The target is restriction endonuclease subunit S from Pseudomonadota, possibly just one domain of it.

Target sequence: LEERTNSAAMTYIVLSTLENFPIPIPCPDNPEKSLAIQSEIVRILDKFTAHTAELTAELTMRKKQYNYYRDQLLSFDEEQEKPIYLEKLLDGVEVEWKMLGEVIHSLKTGLNPRQNFSLNTLDAQGYYVTVREIQNGKVVFLDKTDRVNDRALKIINGRSNLEAGDILFSGTGTVGRIAVIEENPINWNIKEGVYTIKPIKEKIAPRFLSYLLQSSKIVKDYSKKIVGNPVISLPMGDLKKLLIPIPCPGNPEKSLAIQSEIVRILDKFDTLTNSITEGLPREIELRQKQYEYYRDLLFSFPKPDSVTN

Starting minibinder: MDDEEIEEYKKKFEEFVKLYLELSGDQEFADEQLKVIDEFENLPEDKRSPKFILKSMSNLIDKMLPSLFKISS

In silico complex, binder last:
């Protein structure tokens, strides 16, 4: 810690982890200095509030920008103007809107414990994935993720045979979280409320379908079919009927080449966007810790009228 | 921020500028942004913060993305 004196009345400590925000040292034996220090702390707290609000607004705006540009690259509606890049890529090919069920091998659920198995037994080493574990396009294992033993996993695997290229879609509770399975699972499987979509890879690339299912038009379309109260769900029958755009399906090689190029661009945007959205939350967390420190410091100062001669 | 954290963010900025160049062909603007990125190592101590780096990245996004996705009026 580095101590600095600012004006004749103030002494400060600068903490590198709090970045550019000095910490005033209390002076309870001098009421005039104590009030000056308290005023400085209030000023610093106001600054943190303004900075936190600015960073939160930036995060919100960046998420909206990404969603807007992602939707522009996935805009196959004939009546909408397309970005110049997408127009060049399509080069006049016909886009056909097909039901999801026409381009997938299957749509299945995972399995709930009920009478089938127990969670969190002493021998449980595998993971039981719910909507909670589907984050930012990936399956993540959390400290609070429920665990399953080998017997339970074998039972679940009998219902839900997950493999690389499968798409997980949360169908109940929080509808619409998506992850593409990158590697065949070794030690995890899914709850009944998570759906597995198995694309026909000769017709549609898994990551292309994943991006389409996140696009605003398609989210709007399936949201009309969400039912239930208090627990909402999207029935699998309605999900199978969902219309999705396939460029030139009569030429599968060209279709997949177009899909792959869109995926390549969107993957780059997703990577860059995740860099920003991960960095901004960490900056916000740092500012919140700084705010809490100065707030607690302010509450530790005695009031001038509480000081005896 | 230490030098390793700054270098990591420089790499992310460079990737974004390369994507912009690939999609737009605008070499002049891309070169200007690379110059800005090169100055990150020279930031004074009071500006070596995640806030400053992330705001610089956001400014690049604000300038680059609309031009890449120009939609005919």
């Amino acid at each position: 810690l580095e101590e600095r004196t600012n004006s004749a009345a103030m002494t400060y400590i600068v903490l590198s982890t709090l970045e550019n925000f000095p910490i005033p040292i209390p002076c309870p034996d001098n009421p005039e200095k104590s009030l000056a220090i308290q005023s400085e702390i209030v000023r610093i707290l106001d600054k943190f509030t303004a900075h936190t609000a600015e960073l939160t607004a930036e995060l919100t705006m960046r998420k909206k920008q990404y969603n807007y540009y992602r939707d522009q690259l996935l805009s196959f509606d004939e009546e909408q103007e397309k970005p110049i890049y997408l127009e060049k890529l399509l080069d006049g090919v016909e886009v056909e809107w097909k039901m999801l069920g026409e381009v997938i091998h299957s749509l299945k659920t995972g399995l709930n414990p009920r009478q089938n198995f127990s969670l969190n037994t002493l021998d449980a080493q595998g993971y039981y994935v719910t909507v909670r574990e589907i984050q930012n396009g990936k399956v993540v294992f959390l400290d609070k993720t429920d665990r399953v033993n080998d017997r339970a996993l074998k039972i679940i695997n009998g219902r839900s045979n997950l493999e690389a290229g499968d798409i997980l879609f949360s169908g109940t509770g929080t509808v619409g979280r998506i992850a593409v399975i990158e590697e065949n699972p070794i030690n995890w499987n899914i709850k009944e409320g998570v759906y597995t979509i198995k694309p026909i890879k000769e017709k549609i690339a898994p990551r292309f379908l994943s991006y389409l299912l996140q696009s605003s038009k398609i989210v709007k379309d399936y949201s009309k079919k969400i039912v239930g109260n208090p627990v909402i769900s999207l029935p699998m029958g309605d999900l199978k009927k969902l219309l999705i755009p396939i460029p030139c399906p009569g030429n599968p090689e060209k279709s997949l080449a177009i899909q792959s190029e869109i995926v390549r661009i969107l993957d780059k945007f997703d990577t860059l966007t995740n860099s920003i959205t991960e960095g901004l939350p960490r900056e916000i967390e740092l500012r919140q810790k700084q705010y809490e420190y100065y707030r607690d410091l302010l509450f530790s100062f005695p009031k001038p009228d509480s000081v005896t001669n | 921020m230490d030098d390793e954290e700054i270098e990591e963010y420089k790499k992310k900025f460079e990737e974004f500028v390369k994507l912009y160049l690939e999609l737009s062909g605008d070499q002049e603007f891309a070169d200007e942004q690379l110059k800005v990125i090169d100055e990150f190592e020279n930031l004074p101590e009071d500006k070596r913060s995640p806030k400053f780096i992330l705001k610089s990245m956001s400014n690049l996004i604000d300038k680059m993305l609309p031009s890449l996705f120009k939609i005919s009026s």

All structures and binding changes here are computed predictions, and none has been confirmed by measurement.

Trial 1. Is the binder predicted to hold the target more tightly with proline 50 changed to phenylalanine?

Result: Yes, more tightly. The starting design has no reliable pose, whereas the variant settles with Phe50, in its third helix, against target Gly279. Glycine has no side chain, which probably leaves room for the ring, and removing proline may also steady the helix. This variant becomes the template, the best design so far, on which the next mutation is made.

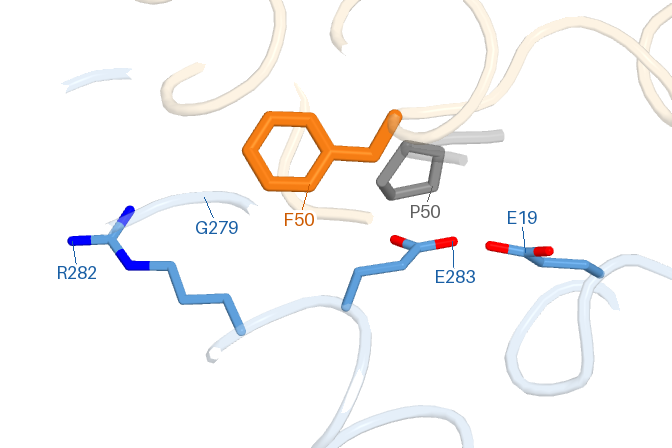
Proline 50 to phenylalanine near target Gly279 and Glu283, with the old side chain gray, the new one orange and target residues blue. Dashes in these pictures mark polar contacts in a single prediction; the description keeps to bonds found in a majority of the models.

Trial 2. With lysine 12 changed to tyrosine, is predicted binding tightened or loosened?

Result: Loosened, by the look of it. Lys12, in the binder's first helix, hydrogen-bonds to target Ser275, while the variant cannot be placed with confidence. A rigid ring may be unable to reproduce the reach of lysine's flexible chain. The template stays.

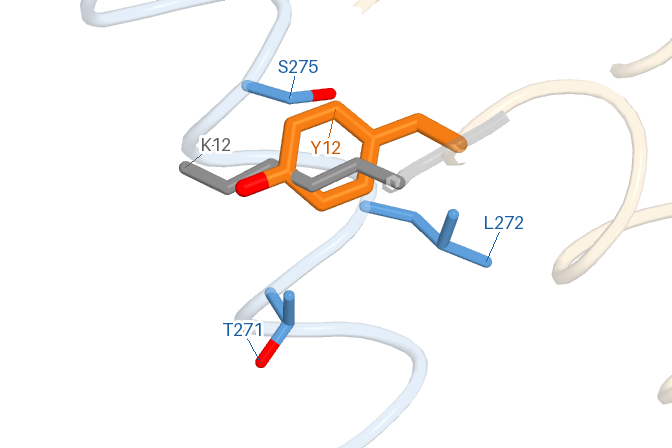
Lysine 12 to tyrosine beside target Thr271, Leu272 and Ser275.

Trial 3. What is the predicted effect on binding of proline 66 to methionine, phenylalanine 69 to leucine and isoleucine 71 to phenylalanine?

Result: Negative. In the template, Pro66 in the third helix grazes target Tyr69. In the binder's tail, Phe69 rests on target Tyr69, Leu73 and Pro83, and Ile71 on target Glu81. The variant has no dependable pose, and no single mutation can be blamed. None is kept.

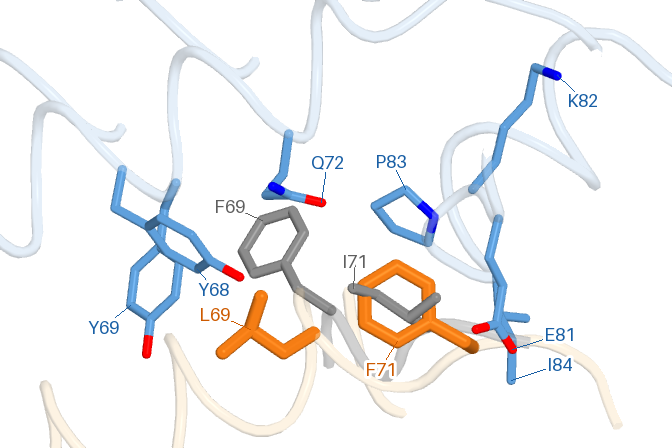
Phenylalanine 69 to leucine and isoleucine 71 to phenylalanine near target Tyr69, Glu81 and Pro83.

Trial 4. Would leucine 54 to phenylalanine be expected to make this binder worse or better?

Result: Worse. Leu54, in the third helix, nestles against target Ile276, Gly279 and Leu280. With phenylalanine the pose becomes uncertain, which suggests that this nonpolar patch fits leucine but not a broader ring. Leu54 stays.

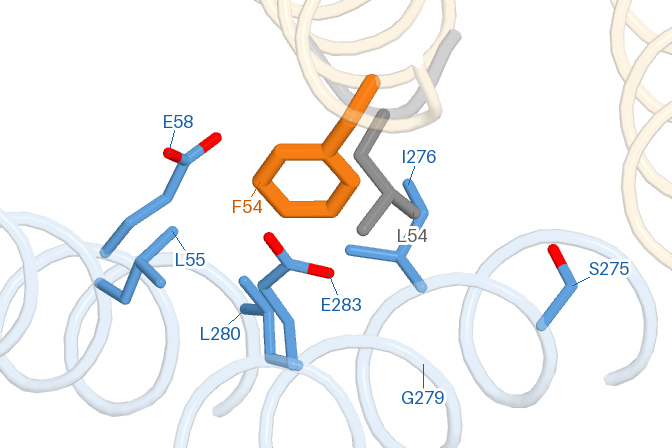
Leucine 54 to phenylalanine among target Ile276, Gly279 and Leu280.

Trial 5. If the template acquires lysine 47 to aspartate, serine 58 to isoleucine, isoleucine 61 to valine and leucine 68 to valine, which way does predicted binding move?

Result: Upward, most likely. In the third helix, position 58 trades a hydrogen bond to target Glu58 for packing against target Ile276. Where Ile61 only brushes target Arg62, Gln65 and Ile276, Val61 sits against target Tyr66, Leu272 and Ile276. Binder Phe50 also gains contact with target Glu283.

Loop position 47 has no lasting contact before or after, and position 68 just skims target Tyr85 either way. Closer nonpolar packing is a plausible cause, though no mutation is isolated. All four enter the template.

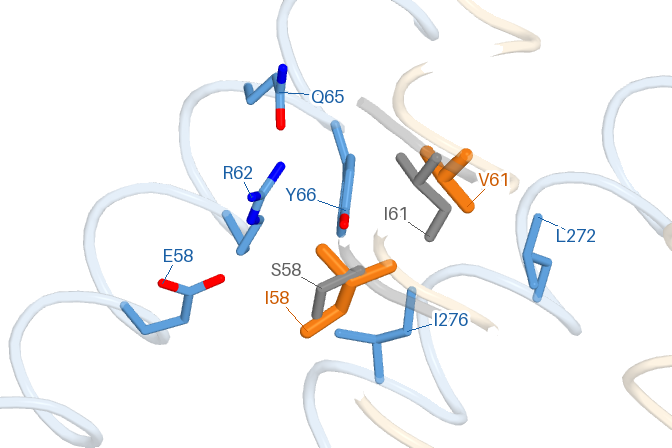
Serine 58 to isoleucine and isoleucine 61 to valine near target Glu58, Tyr66, Leu272 and Ile276.

Trial 6. Would passing over serine 72 to isoleucine mean missing a better predicted binder?

Result: No, predicted binding declines. Ser72, in the binder's tail, hydrogen-bonds to the backbone of target Lys82, both through its own backbone and apparently through its hydroxyl, and lies against target Ile84. Ile72 keeps no steady contact, so the small polar side chain probably helps pin the tail to this target loop. Ser72 stays.

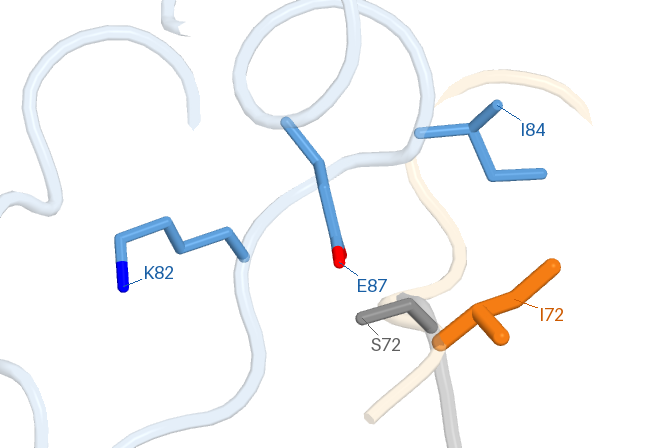
Serine 72 to isoleucine beside target Lys82 and Ile84.

Trial 7. Is binding predicted to be tighter with glutamate 5 to lysine, tyrosine 9 to arginine, leucine 19 to tyrosine and leucine 23 to isoleucine?

Result: No, it is predicted to be far looser. All four lie in the binder's first helix. Glu5 forms a salt bridge with target Arg282, while Tyr9, Leu19 and Leu23 lean on target Ser275, Lys268 and Tyr85 respectively. The variant has no trustworthy pose. New positive charges near target Arg282 could be repelled, but the effects cannot be separated. The template is unchanged.

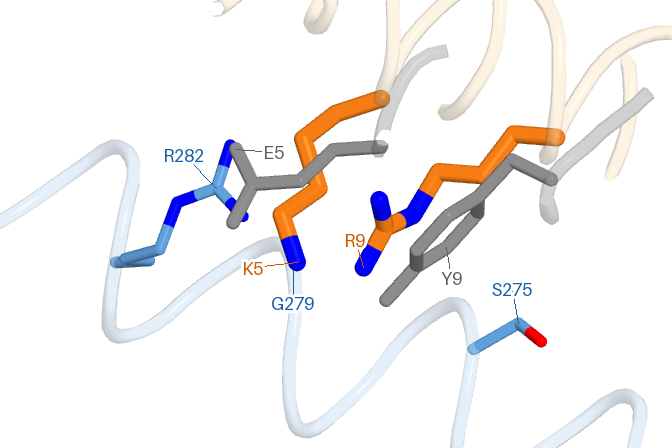
Glutamate 5 to lysine and tyrosine 9 to arginine near target Ser275 and Arg282.

Trial 8. With tyrosine 9 changed to histidine, is predicted binding tightened or loosened?

Result: Greatly loosened, it appears. Binder Tyr9 lies against target Ser275, and with histidine no convincing pose emerges. The smaller, more polar ring probably covers this surface less well. Arginine's showing in trial 7 is compatible with a preference for tyrosine, though other mutations accompany it. Tyr9 stays.

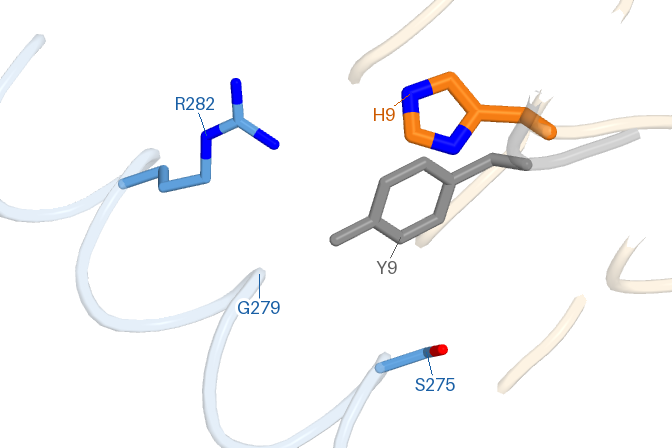
Tyrosine 9 to histidine, overlaid on the template's pose, near target Ser275, Gly279 and Arg282.

Trial 9. What is the predicted effect of glutamate 22 to arginine on binding?

Result: Strongly negative. Glu22, in the first helix, forms a salt bridge with target Arg264, although it is also near the like-charged target Glu261. The variant lacks a reliable pose. Reversing the charge presumably turns attraction to Arg264 into repulsion, which any pairing with Glu261 fails to offset. Glu22 stays.

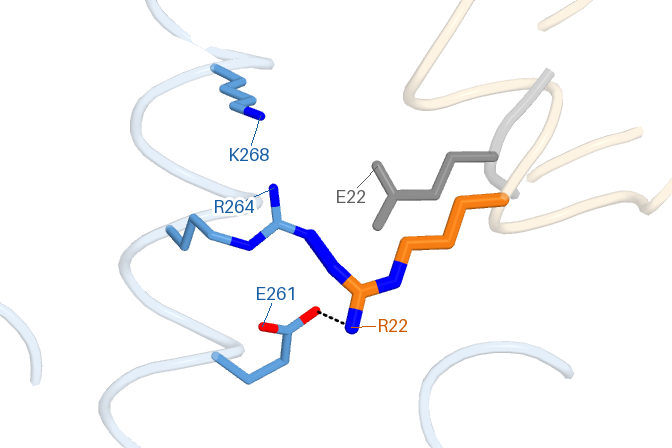
Glutamate 22 to arginine near target Glu261, Arg264 and Lys268.

Trial 10. Would phenylalanine 16 to isoleucine, methionine 57 to glutamine and isoleucine 58 to valine be expected to make the binder worse or better?

Result: Much worse. Phe16, in the first helix, covers target Lys268, Thr271 and Leu272. From the third helix, Met57 meets target Leu272 and Ile276, and Ile58 also meets Ile276. The variant cannot be positioned with certainty. Shrinking two side chains and making another polar probably weakens the nonpolar core of the interface, though each mutation's share is unknown. None is carried forward.

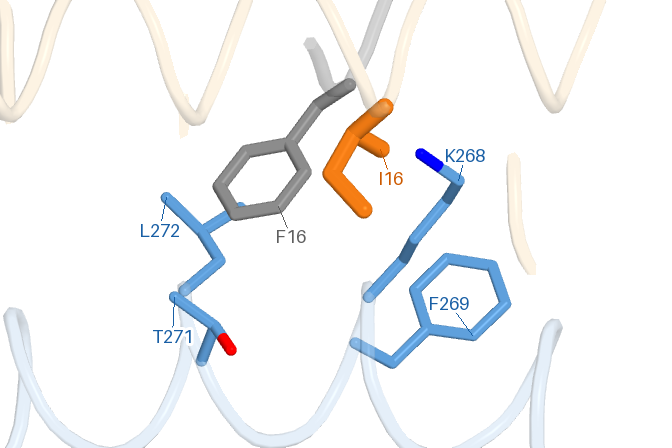
Phenylalanine 16 to isoleucine near target Lys268, Phe269, Thr271 and Leu272.

Trial 11. If the template acquires lysine 12 to arginine, isoleucine 58 to serine and valine 61 to isoleucine, which way does predicted binding move?

Result: Sharply downward, most likely. In the template, Lys12 hydrogen-bonds to target Ser275, Ile58 touches target Ile276, and Val61 touches target Tyr66, Leu272 and Ile276. The variant has no settled pose. Undoing part of trial 5 may cost packing, but the template before that trial holds a pose with Ser58 and Ile61, so Arg12 may contribute too. The template stays.

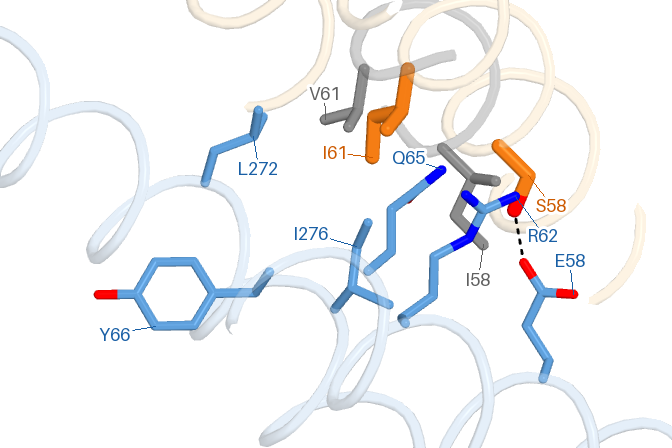
Isoleucine 58 to serine and valine 61 to isoleucine near target Tyr66, Leu272 and Ile276.

Trial 12. Would passing over methionine 64 to phenylalanine mean missing a better predicted binder?

Result: Yes, it is predicted to bind far better. Met64, in the third helix, hardly reaches target Leu272, whereas Phe64 packs against target Phe269. Binder Phe16 now meets Phe269 too, while binder Leu19 gains target Ile265 and binder Leu60 gains target Leu272. The ring seems to fill an underused space, forming an aromatic cluster and seating both helices more closely. Phe64 joins the template.

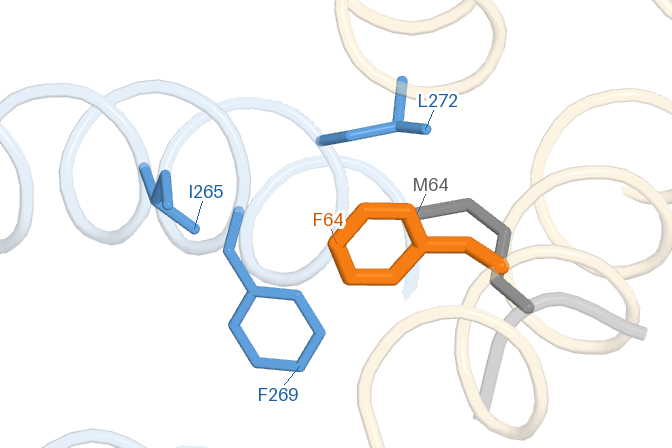
Methionine 64 to phenylalanine near target Ile265, Phe269 and Leu272.

Trial 13. Is binding predicted to be tighter with glutamate 5 to leucine, valine 36 to alanine and phenylalanine 69 to leucine?

Result: Yes, tighter. Position 5 gives up its salt bridge with target Arg282 and packs against that residue instead, plausibly along its hydrocarbon stem. Position 36, in the second helix, has no steady target contact in either form. Leu69 retains target Tyr69, Leu73 and Pro83 and adds Gln72, so leucine is acceptable here despite its appearance in trial 3.

Elsewhere, binder Tyr9 gains a hydrogen bond to the backbone of target Ser275, and binder Ile58 reaches target Glu58 and Arg62. Binder Leu23 loses target Tyr85, and binder Leu54 and Val61 lose target Ile276. These mixed shifts do not single out a cause. All three mutations enter the template.

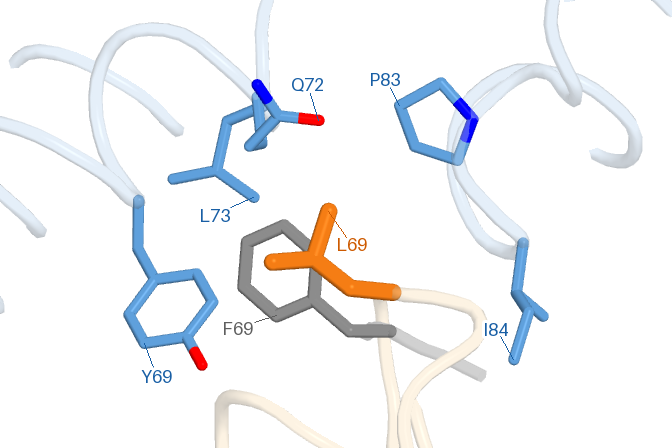
Phenylalanine 69 to leucine among target Tyr69, Gln72, Leu73 and Pro83.

Trial 14. With lysine 51 changed to arginine, is predicted binding tightened or loosened?

Result: Seemingly neither. Lys51, in the third helix, makes only glancing contact with target Glu283 and Arg287. Arg51 lies near the like-charged Arg287, and swapping one positive side chain for another at this margin appears to matter little. Lys51 stays.

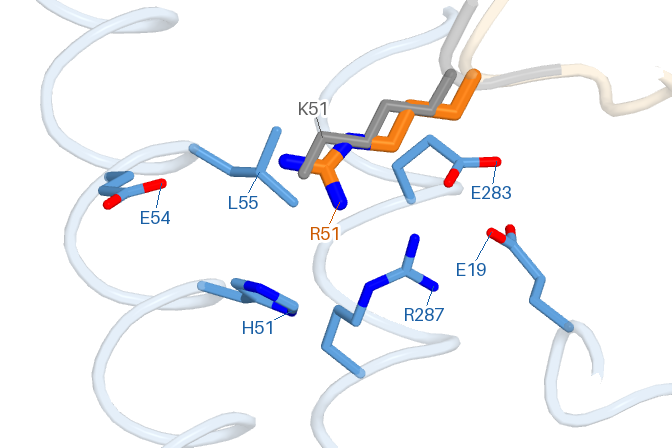
Lysine 51 to arginine near target Glu283 and Arg287.

The best design overall is the template from trial 13, which carries the mutations of trials 1, 5, 12 and 13. It has a confidently modelled interface and is predicted to bind far better than the start.

Final sequence: MDDELIEEYKKKFEEFVKLYLELSGDQEFADEQLKAIDEFENLPEDDRSFKFILKSMINLVDKFLPSVLKISS

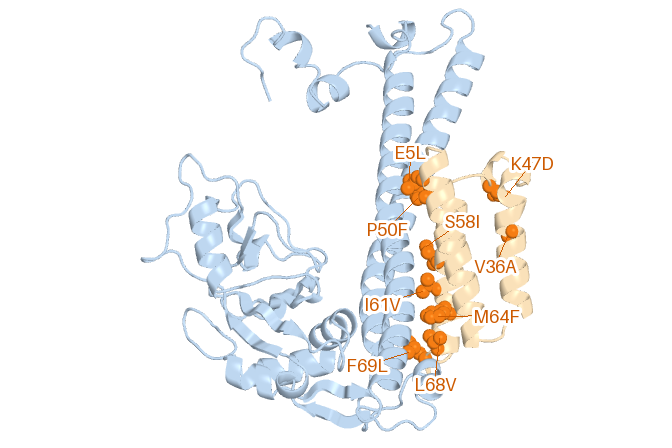
The final complex, with the target pale blue, the binder pale orange and side chains that differ from the start as orange spheres.

The predictions favor a binder that lays nonpolar side chains along the target helix bearing Ile265, Phe269, Leu272, Ile276 and Gly279. The clearest individual gains come from binder Phe64 against target Phe269 and binder Phe50 over target Gly279. Binder Phe16, Leu19, Leu23, Leu54, Met57, Ile58, Leu60 and Val61 complete this surface, though most are not tested alone. Binder Leu65, Val68 and Leu69 extend it to the patch around target Tyr69 and Leu73.

Around that core, the predictions favor tyrosine at binder position 9 and lysine at 12 for target Ser275, and a negative charge at 22 for target Arg264. They also prefer serine to isoleucine at 72, although its contacts are not evident in the final model. Binder position 5 can do without its salt bridge, and position 51 accepts lysine or arginine.

The predictions argue against phenylalanine at binder position 54, tyrosine at 12, histidine at 9 and arginine at 22. They also discourage making the core smaller and more polar. Aromatic rings appear to help where there is room to fill, and to hurt where a slimmer side chain already fits.